# Mutating a minibinder against a biofilm growth-associated repressor

The target is the biofilm growth-associated repressor from Planctomycetota.

Target sequence: MMTQMSKRKRKPAARRRACCPTIDTLIEPRFFKAFGDANRVAILCRLAQCRRPCTVGELAACCPVDVSVVSRHLALLREAGVLVAQRRGKQVYYSVNCEIVVNTLRGLAAAIEQCCPPATCQPRENLP

Starting binder: GEEEREEKRFEKLLHTMEGMLKFFFHMAKNSKNPIEAFRKLAEVLQAIFRAMASSLNPKYKKELEERFEKLLEELEKELEKQ

The two are predicted to dock like this:
């Protein structure tokens, strides 16, 4: 009867807790790309300031580019899940999809905790 | 080369981080307590970008942290003026 101490558990020896290469697969590239363009950030900031859905024309007023460029940025933001588009009559209104933004960030934070347990990161303090 | 490729990754990450922080600043202004809301959002963002930067050369990781803290301080000062 042959019994061996089983070491089927093969740890990638060279990896030694290399932090979170799988986190890149959890990050939606479109989501982060949405924030990497100055015009798209300006559109997002305008929507946050408005606190209401806005049309393409209203958002174009805050950007130094023409309406067709703004429409393209809005399409990218909608495809990234950051905006919701809603037809009201003959116009389309855009608003921030806060639920998707929050859920995406929460999912990323959870993934980080699983892959890179908090060691001695900065202390968390309640700030005034 | 490799250095140029890593520098491009750093610049992309930096622009994304700054854009997200500015967006959170404006979102937080809509809340009942803007300073508290902004700090909570910034904490989450900081953790995410630290993780994303962990594969970068330490000099870029350090610069990303410094730029985040600088922008955070600037935006917090803006909220306190309101």

All structures and changes in binding described here are predictions, not measurements.

## Ala51Ile

With Ala51Ile, in the binder's second helix, predicted affinity decreases sharply. Ala51 rests against target Ile112, but the variant cannot be placed reliably on the target. A β-branched side chain may fit this helical position poorly. The starting binder remains the working design.

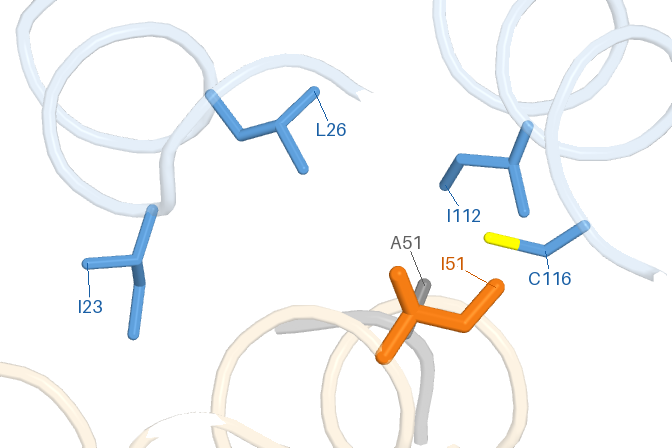
Ala51Ile near target Ile23, Leu26, Ile112 and Cys116, with the old side chain gray, the new one orange and target residues blue. These views use one predicted model apiece and draw its polar contacts as dashes; the text goes by what most predictions agree on, which may be fewer bonds.

## Gly19Thr

Gly19Thr, in the first helix, greatly underperforms in silico. Gly19 only grazes target Phe35 and Val41, and threonine leaves the binding mode uncertain. The helix may pass too close to the target here to accommodate it.

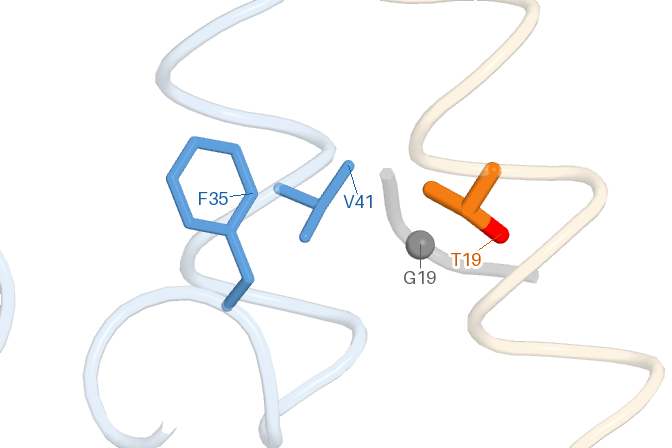
Gly19Thr with target Phe35 and Val41.

## Val44Arg

Val44Arg, in the second helix, is expected to reduce affinity. Val44 brushes target Leu105, while the arginine variant has no dependable docked structure. Its positive charge may be unwelcome near target Arg106.

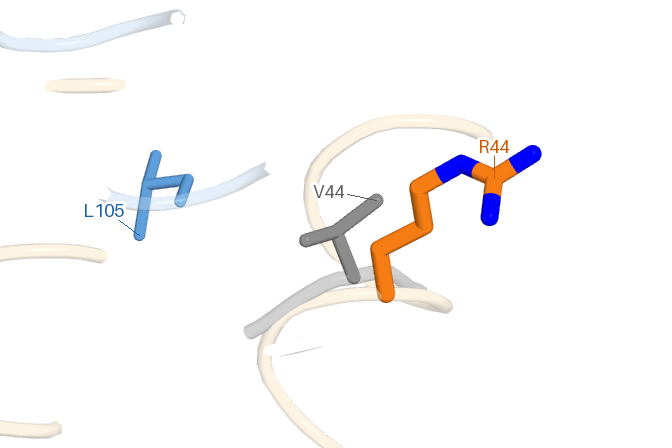
Val44Arg beside target Leu105.

## Phe24Met/Ile48Gln

The modelled interface deteriorates severely with Phe24Met/Ile48Gln, which alters both helices. Phe24 lies against target Leu105, and Ile48 against target Phe32, Leu108 and Ile112; the variant yields no convincing complex. Removing an aromatic ring and placing an amide among hydrophobic residues could each be costly, but their effects cannot be separated.

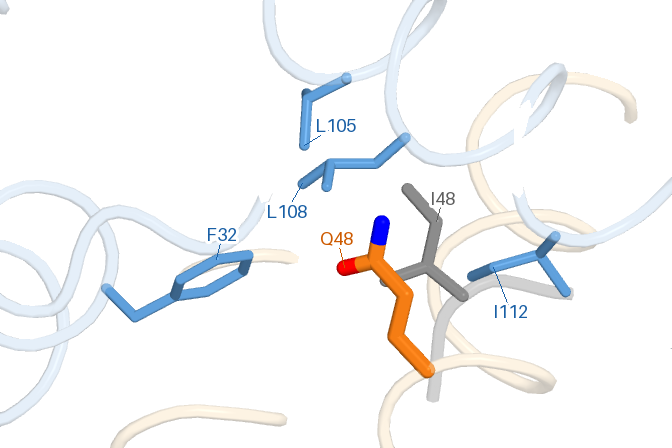
Ile48Gln among target Phe32, Leu105, Leu108 and Ile112.

## Ala51Glu

Ala51Glu leaves predicted affinity essentially unchanged. Glutamate meets target Ile23 instead of Ile112, and binder Val44 settles against target Leu105. A longer, flexible side chain can fit here, but this exchange of contacts brings no apparent benefit and is not kept.

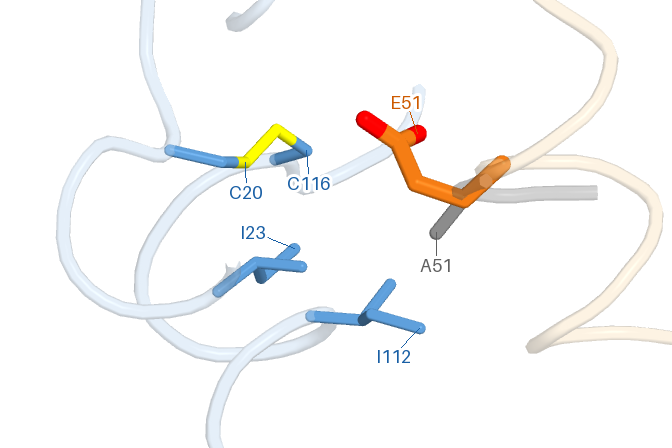
Ala51Glu with target Cys20, Ile23, Ile112 and Cys116.

## Ala51Tyr

Ala51Tyr outperforms the working design by a wide margin in silico. Where alanine reaches only target Ile112, tyrosine also contacts Ile23, Ile27 and Cys116 and hydrogen-bonds to Asp24. Binder Ile48 loses target Ile112, but binder Met20 and Val44 gain target Leu105, and binder Phe24 gains target Val101.

Tyrosine seems well matched to this site, with a ring to cover the hydrophobic patch and a hydroxyl for the carboxylate at its edge. This variant becomes the working design.

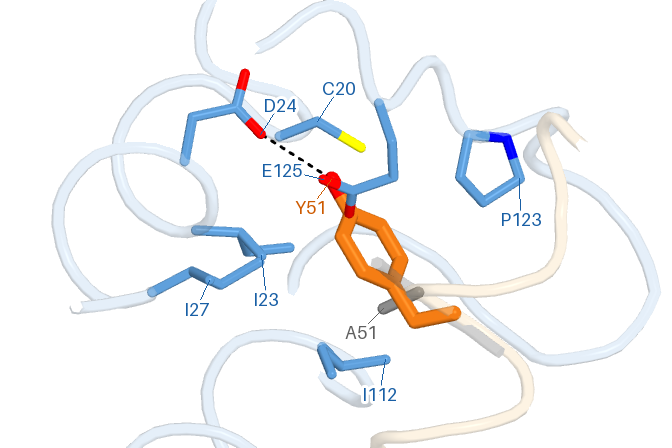
Ala51Tyr with target Ile23, Asp24, Ile27 and Ile112.

## Tyr51Val

Predicted affinity falls steeply with Tyr51Val, and the binder's placement becomes unreliable. Valine presumably cannot span the patch from target Ile27 to Ile112, and it has no group to hydrogen-bond with target Asp24.

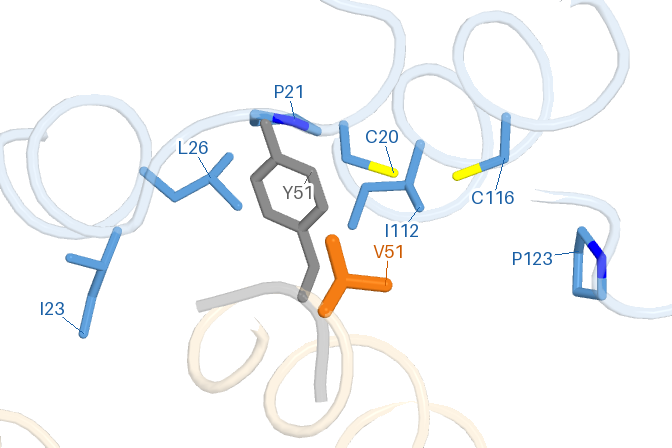
Tyr51Val near target Ile23, Leu26, Ile112 and Cys116.

## Tyr51Val/Ser54Asp

Tyr51Val/Ser54Asp also underperforms badly in silico. Here the contacts can be read: Val51 retains target Ile23 and Ile112 but loses Ile27, Cys116 and the bond to Asp24. The contacts that binder Met20, Phe24 and Val44 gained alongside the tyrosine disappear too. Neither serine nor aspartate at binder position 54 engages the target consistently, and since Tyr51Val alone causes a large drop, it probably explains this one.

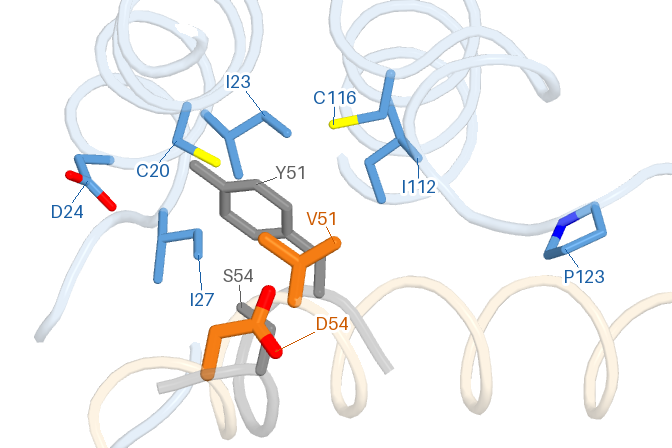
Tyr51Val/Ser54Asp with target Ile23, Asp24, Ile27 and Ile112.

## Ile48Met

Ile48Met is expected to reduce affinity substantially. In the working design, Ile48 nestles among target Phe32, Leu105, Leu108 and Ala109; methionine keeps only Phe32 and Leu108. Although binder Ala47 picks up target Ile112, binder Met20 loses target Leu105, and Tyr51 loses target Ile27 and its bond to Asp24. Isoleucine's shape, beyond its hydrophobicity, appears to help seat the helix.

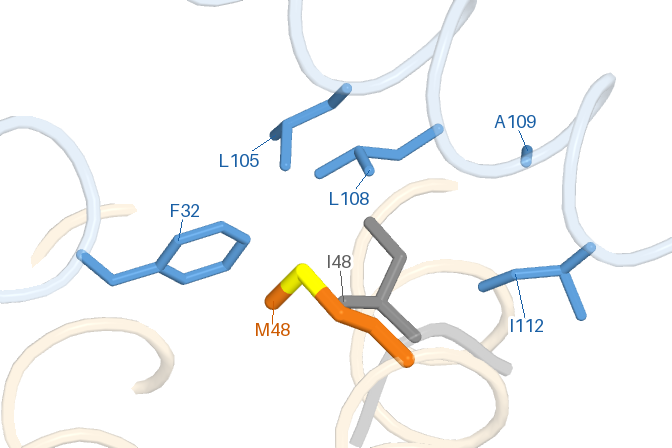
Ile48Met among target Phe32, Leu105, Leu108 and Ala109.

## Val44Ala

The modelled interface improves with Val44Ala. Valine contacts target Leu105 and Arg106, alanine only Leu105. Binder Thr16 and Phe49 gain contacts with target Phe35 and Phe32, respectively, while binder Met20, Phe24 and Met52 lose theirs with target Leu105, Val101 and Ile27. This reshuffling does not clearly explain the gain, though alanine favors helices more than valine does and may relieve crowding. Ala44 joins Tyr51 in the working design.

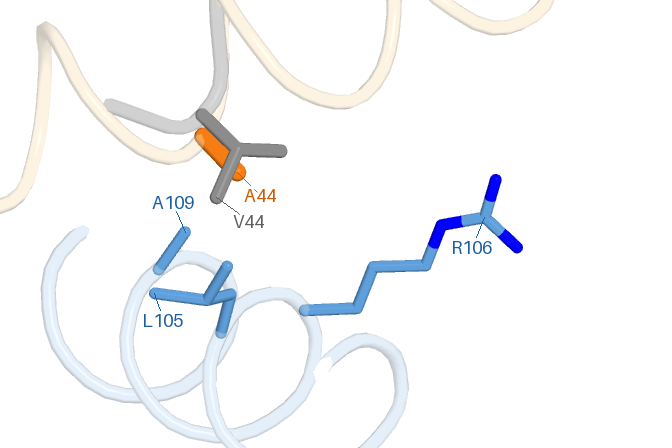
Val44Ala beside target Leu105, Arg106 and Ala109.

## Ala47Lys/Ile48Leu

With Ala47Lys/Ile48Leu, predicted affinity decreases. Ala47 only skims target Ala109 and Ile112, whereas lysine forms a salt bridge with Glu113. Leu48 keeps target Phe32 and Leu108 but trades Leu105 and Ala109 for Ile112. Binder Phe24 regains target Val101, while binder Phe49 loses target Phe32 and binder Lys29 loses a backbone hydrogen bond with target Arg51. The altered packing at position 48 may outweigh the salt bridge, as Ile48Met would suggest, but neither mutation is tested alone.

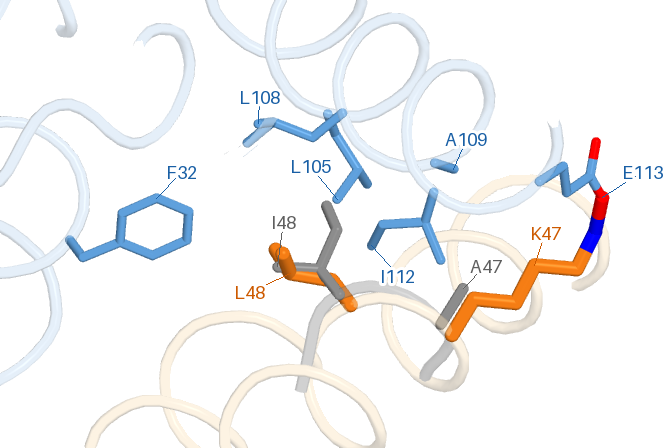
Ala47Lys/Ile48Leu with target Phe32, Leu108, Ile112 and Glu113.

## Tyr51Met

Under Tyr51Met the modelled interface deteriorates markedly, and no trustworthy binding mode emerges. Methionine could in principle cover some of target Ile23, Ile27 and Ile112, but it lacks both the flat ring and a hydrogen-bond donor for Asp24. Hydrophobic length alone seems insufficient.

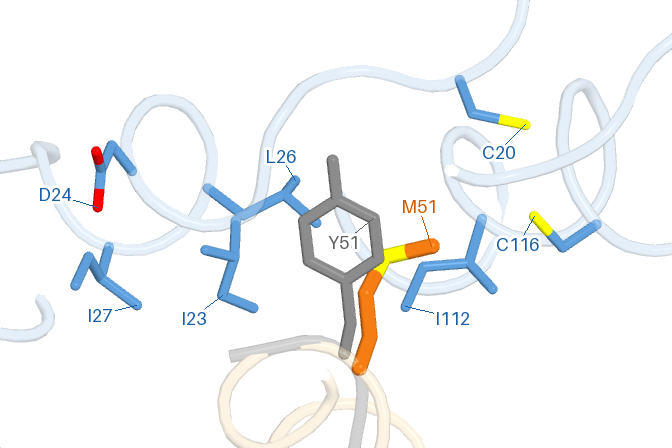
Tyr51Met with target Ile23, Asp24, Ile27 and Ile112.

## Ala44Glu

Ala44Glu performs about as well as the working design in silico. The alanine's contact with target Leu105 gives way to contacts with Arg106 and Ala109, including a salt bridge to Arg106, and binder Phe24 recovers target Val101. Tolerance of glutamate, but not arginine, fits the nearby positive charge, although the cost of desolvating the ion pair may cancel its benefit. Ala44 stays.

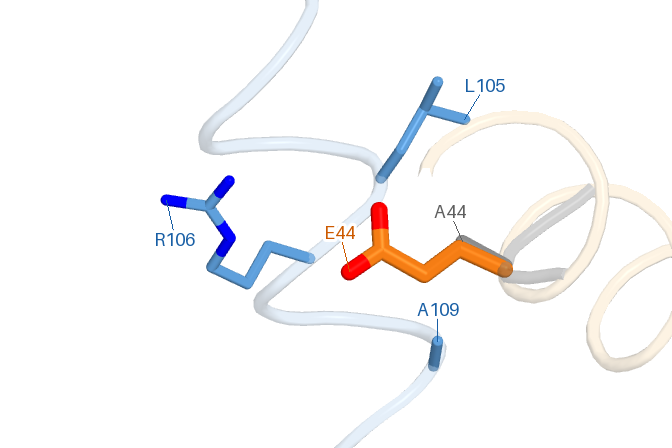
Ala44Glu beside target Leu105, Arg106 and Ala109.

## Glu2Ile

Predicted affinity holds steady with Glu2Ile. Neither side chain makes a persistent target contact from the start of the first helix, so the position appears peripheral. The mutation is not retained.

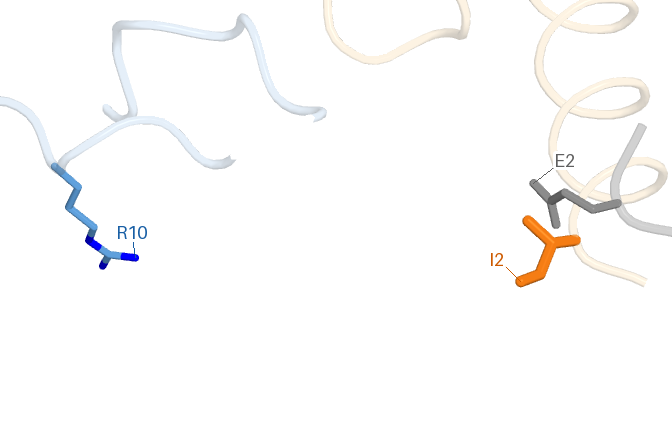
Glu2Ile with target Arg10.

## Glu2Leu/Tyr51Phe

Glu2Leu/Tyr51Phe is expected to reduce affinity drastically, and the modelled complex becomes uncertain. Glu2 has no lasting target contact, while Tyr51 covers target Ile23, Ile27 and Ile112 and bonds to Asp24. Because position 2 tolerates isoleucine, suspicion falls on the missing tyrosine hydroxyl, although this pair does not isolate it.

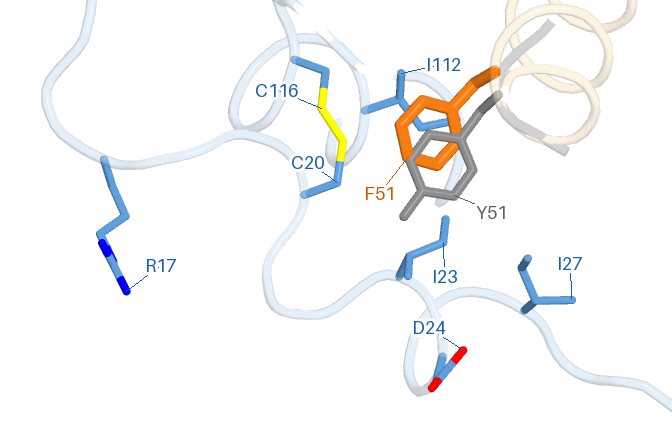
Tyr51Phe with target Ile23, Asp24, Ile27 and Ile112.

## Thr16Ser/Phe49Tyr

Predicted affinity increases with Thr16Ser/Phe49Tyr. In the first helix, Thr16 leans on target Phe32 and Phe35, whereas serine hydrogen-bonds to the Phe32 backbone. In the second, Tyr49 preserves phenylalanine's contact with target Phe32. Binder Met20 and Leu45 gain target Leu105, and binder Phe24 gains target Val101, though the backbone bond between binder Lys29 and target Arg51 is lost. Serine's smaller size may permit a closer fit, but the credit belongs to the pair, and both mutations are kept.

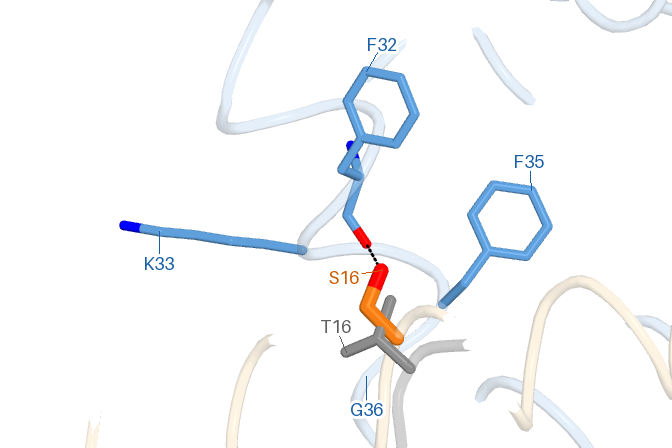
Thr16Ser near target Phe32, Lys33, Phe35 and Gly36.

## The final design

The best design carries Thr16Ser/Val44Ala/Phe49Tyr/Ala51Tyr. It far outperforms the starting binder in silico, and its interface is predicted with confidence.

Final binder: GEEEREEKRFEKLLHSMEGMLKFFFHMAKNSKNPIEAFRKLAEALQAIYRYMASSLNPKYKKELEERFEKLLEELEKELEKQ

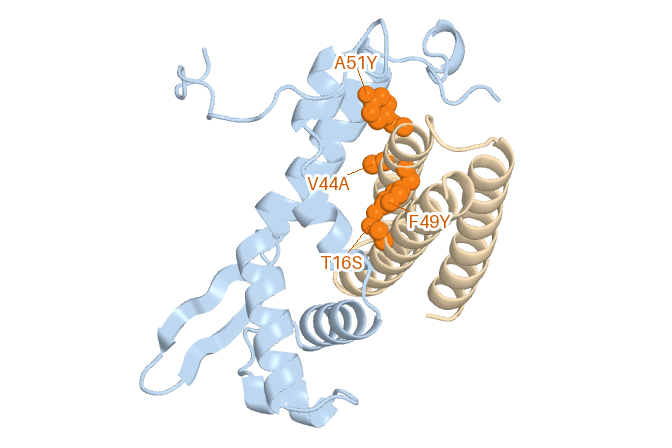
The final complex, with the target pale blue, the binder pale orange and side chains that differ from the start as orange spheres.

## What this target wants from a binder

The predictions favor a hydrophobic core with well-placed hydrogen bonds around it. On the binder's first helix, Met20, Phe23, Phe24 and Met27 cover a target surface that includes Phe32, Phe35, Leu44, Ala48, Val101 and Leu105. Binder His26 hydrogen-bonds to target Gln49, and binder Asn30 to the backbone of target Ala48. None of these binder positions is varied alone.

The clearest preferences lie on the second helix. Position 51 favors tyrosine, with its ring against target Ile23, Ile27 and Ile112 and its hydroxyl at Asp24. Position 48 favors isoleucine, fitted among target Phe32, Leu105, Leu108 and Ala109. Position 44 does best with alanine or glutamate, and Ser16 and Tyr49 are favored together around target Phe32.

The models argue against threonine in place of binder Gly19, arginine at position 44, and even conservative-looking replacements for Ile48 or Tyr51. Neither variant that adds a salt bridge raises predicted affinity, so close packing and the tyrosine's hydrogen bond look like the features to protect.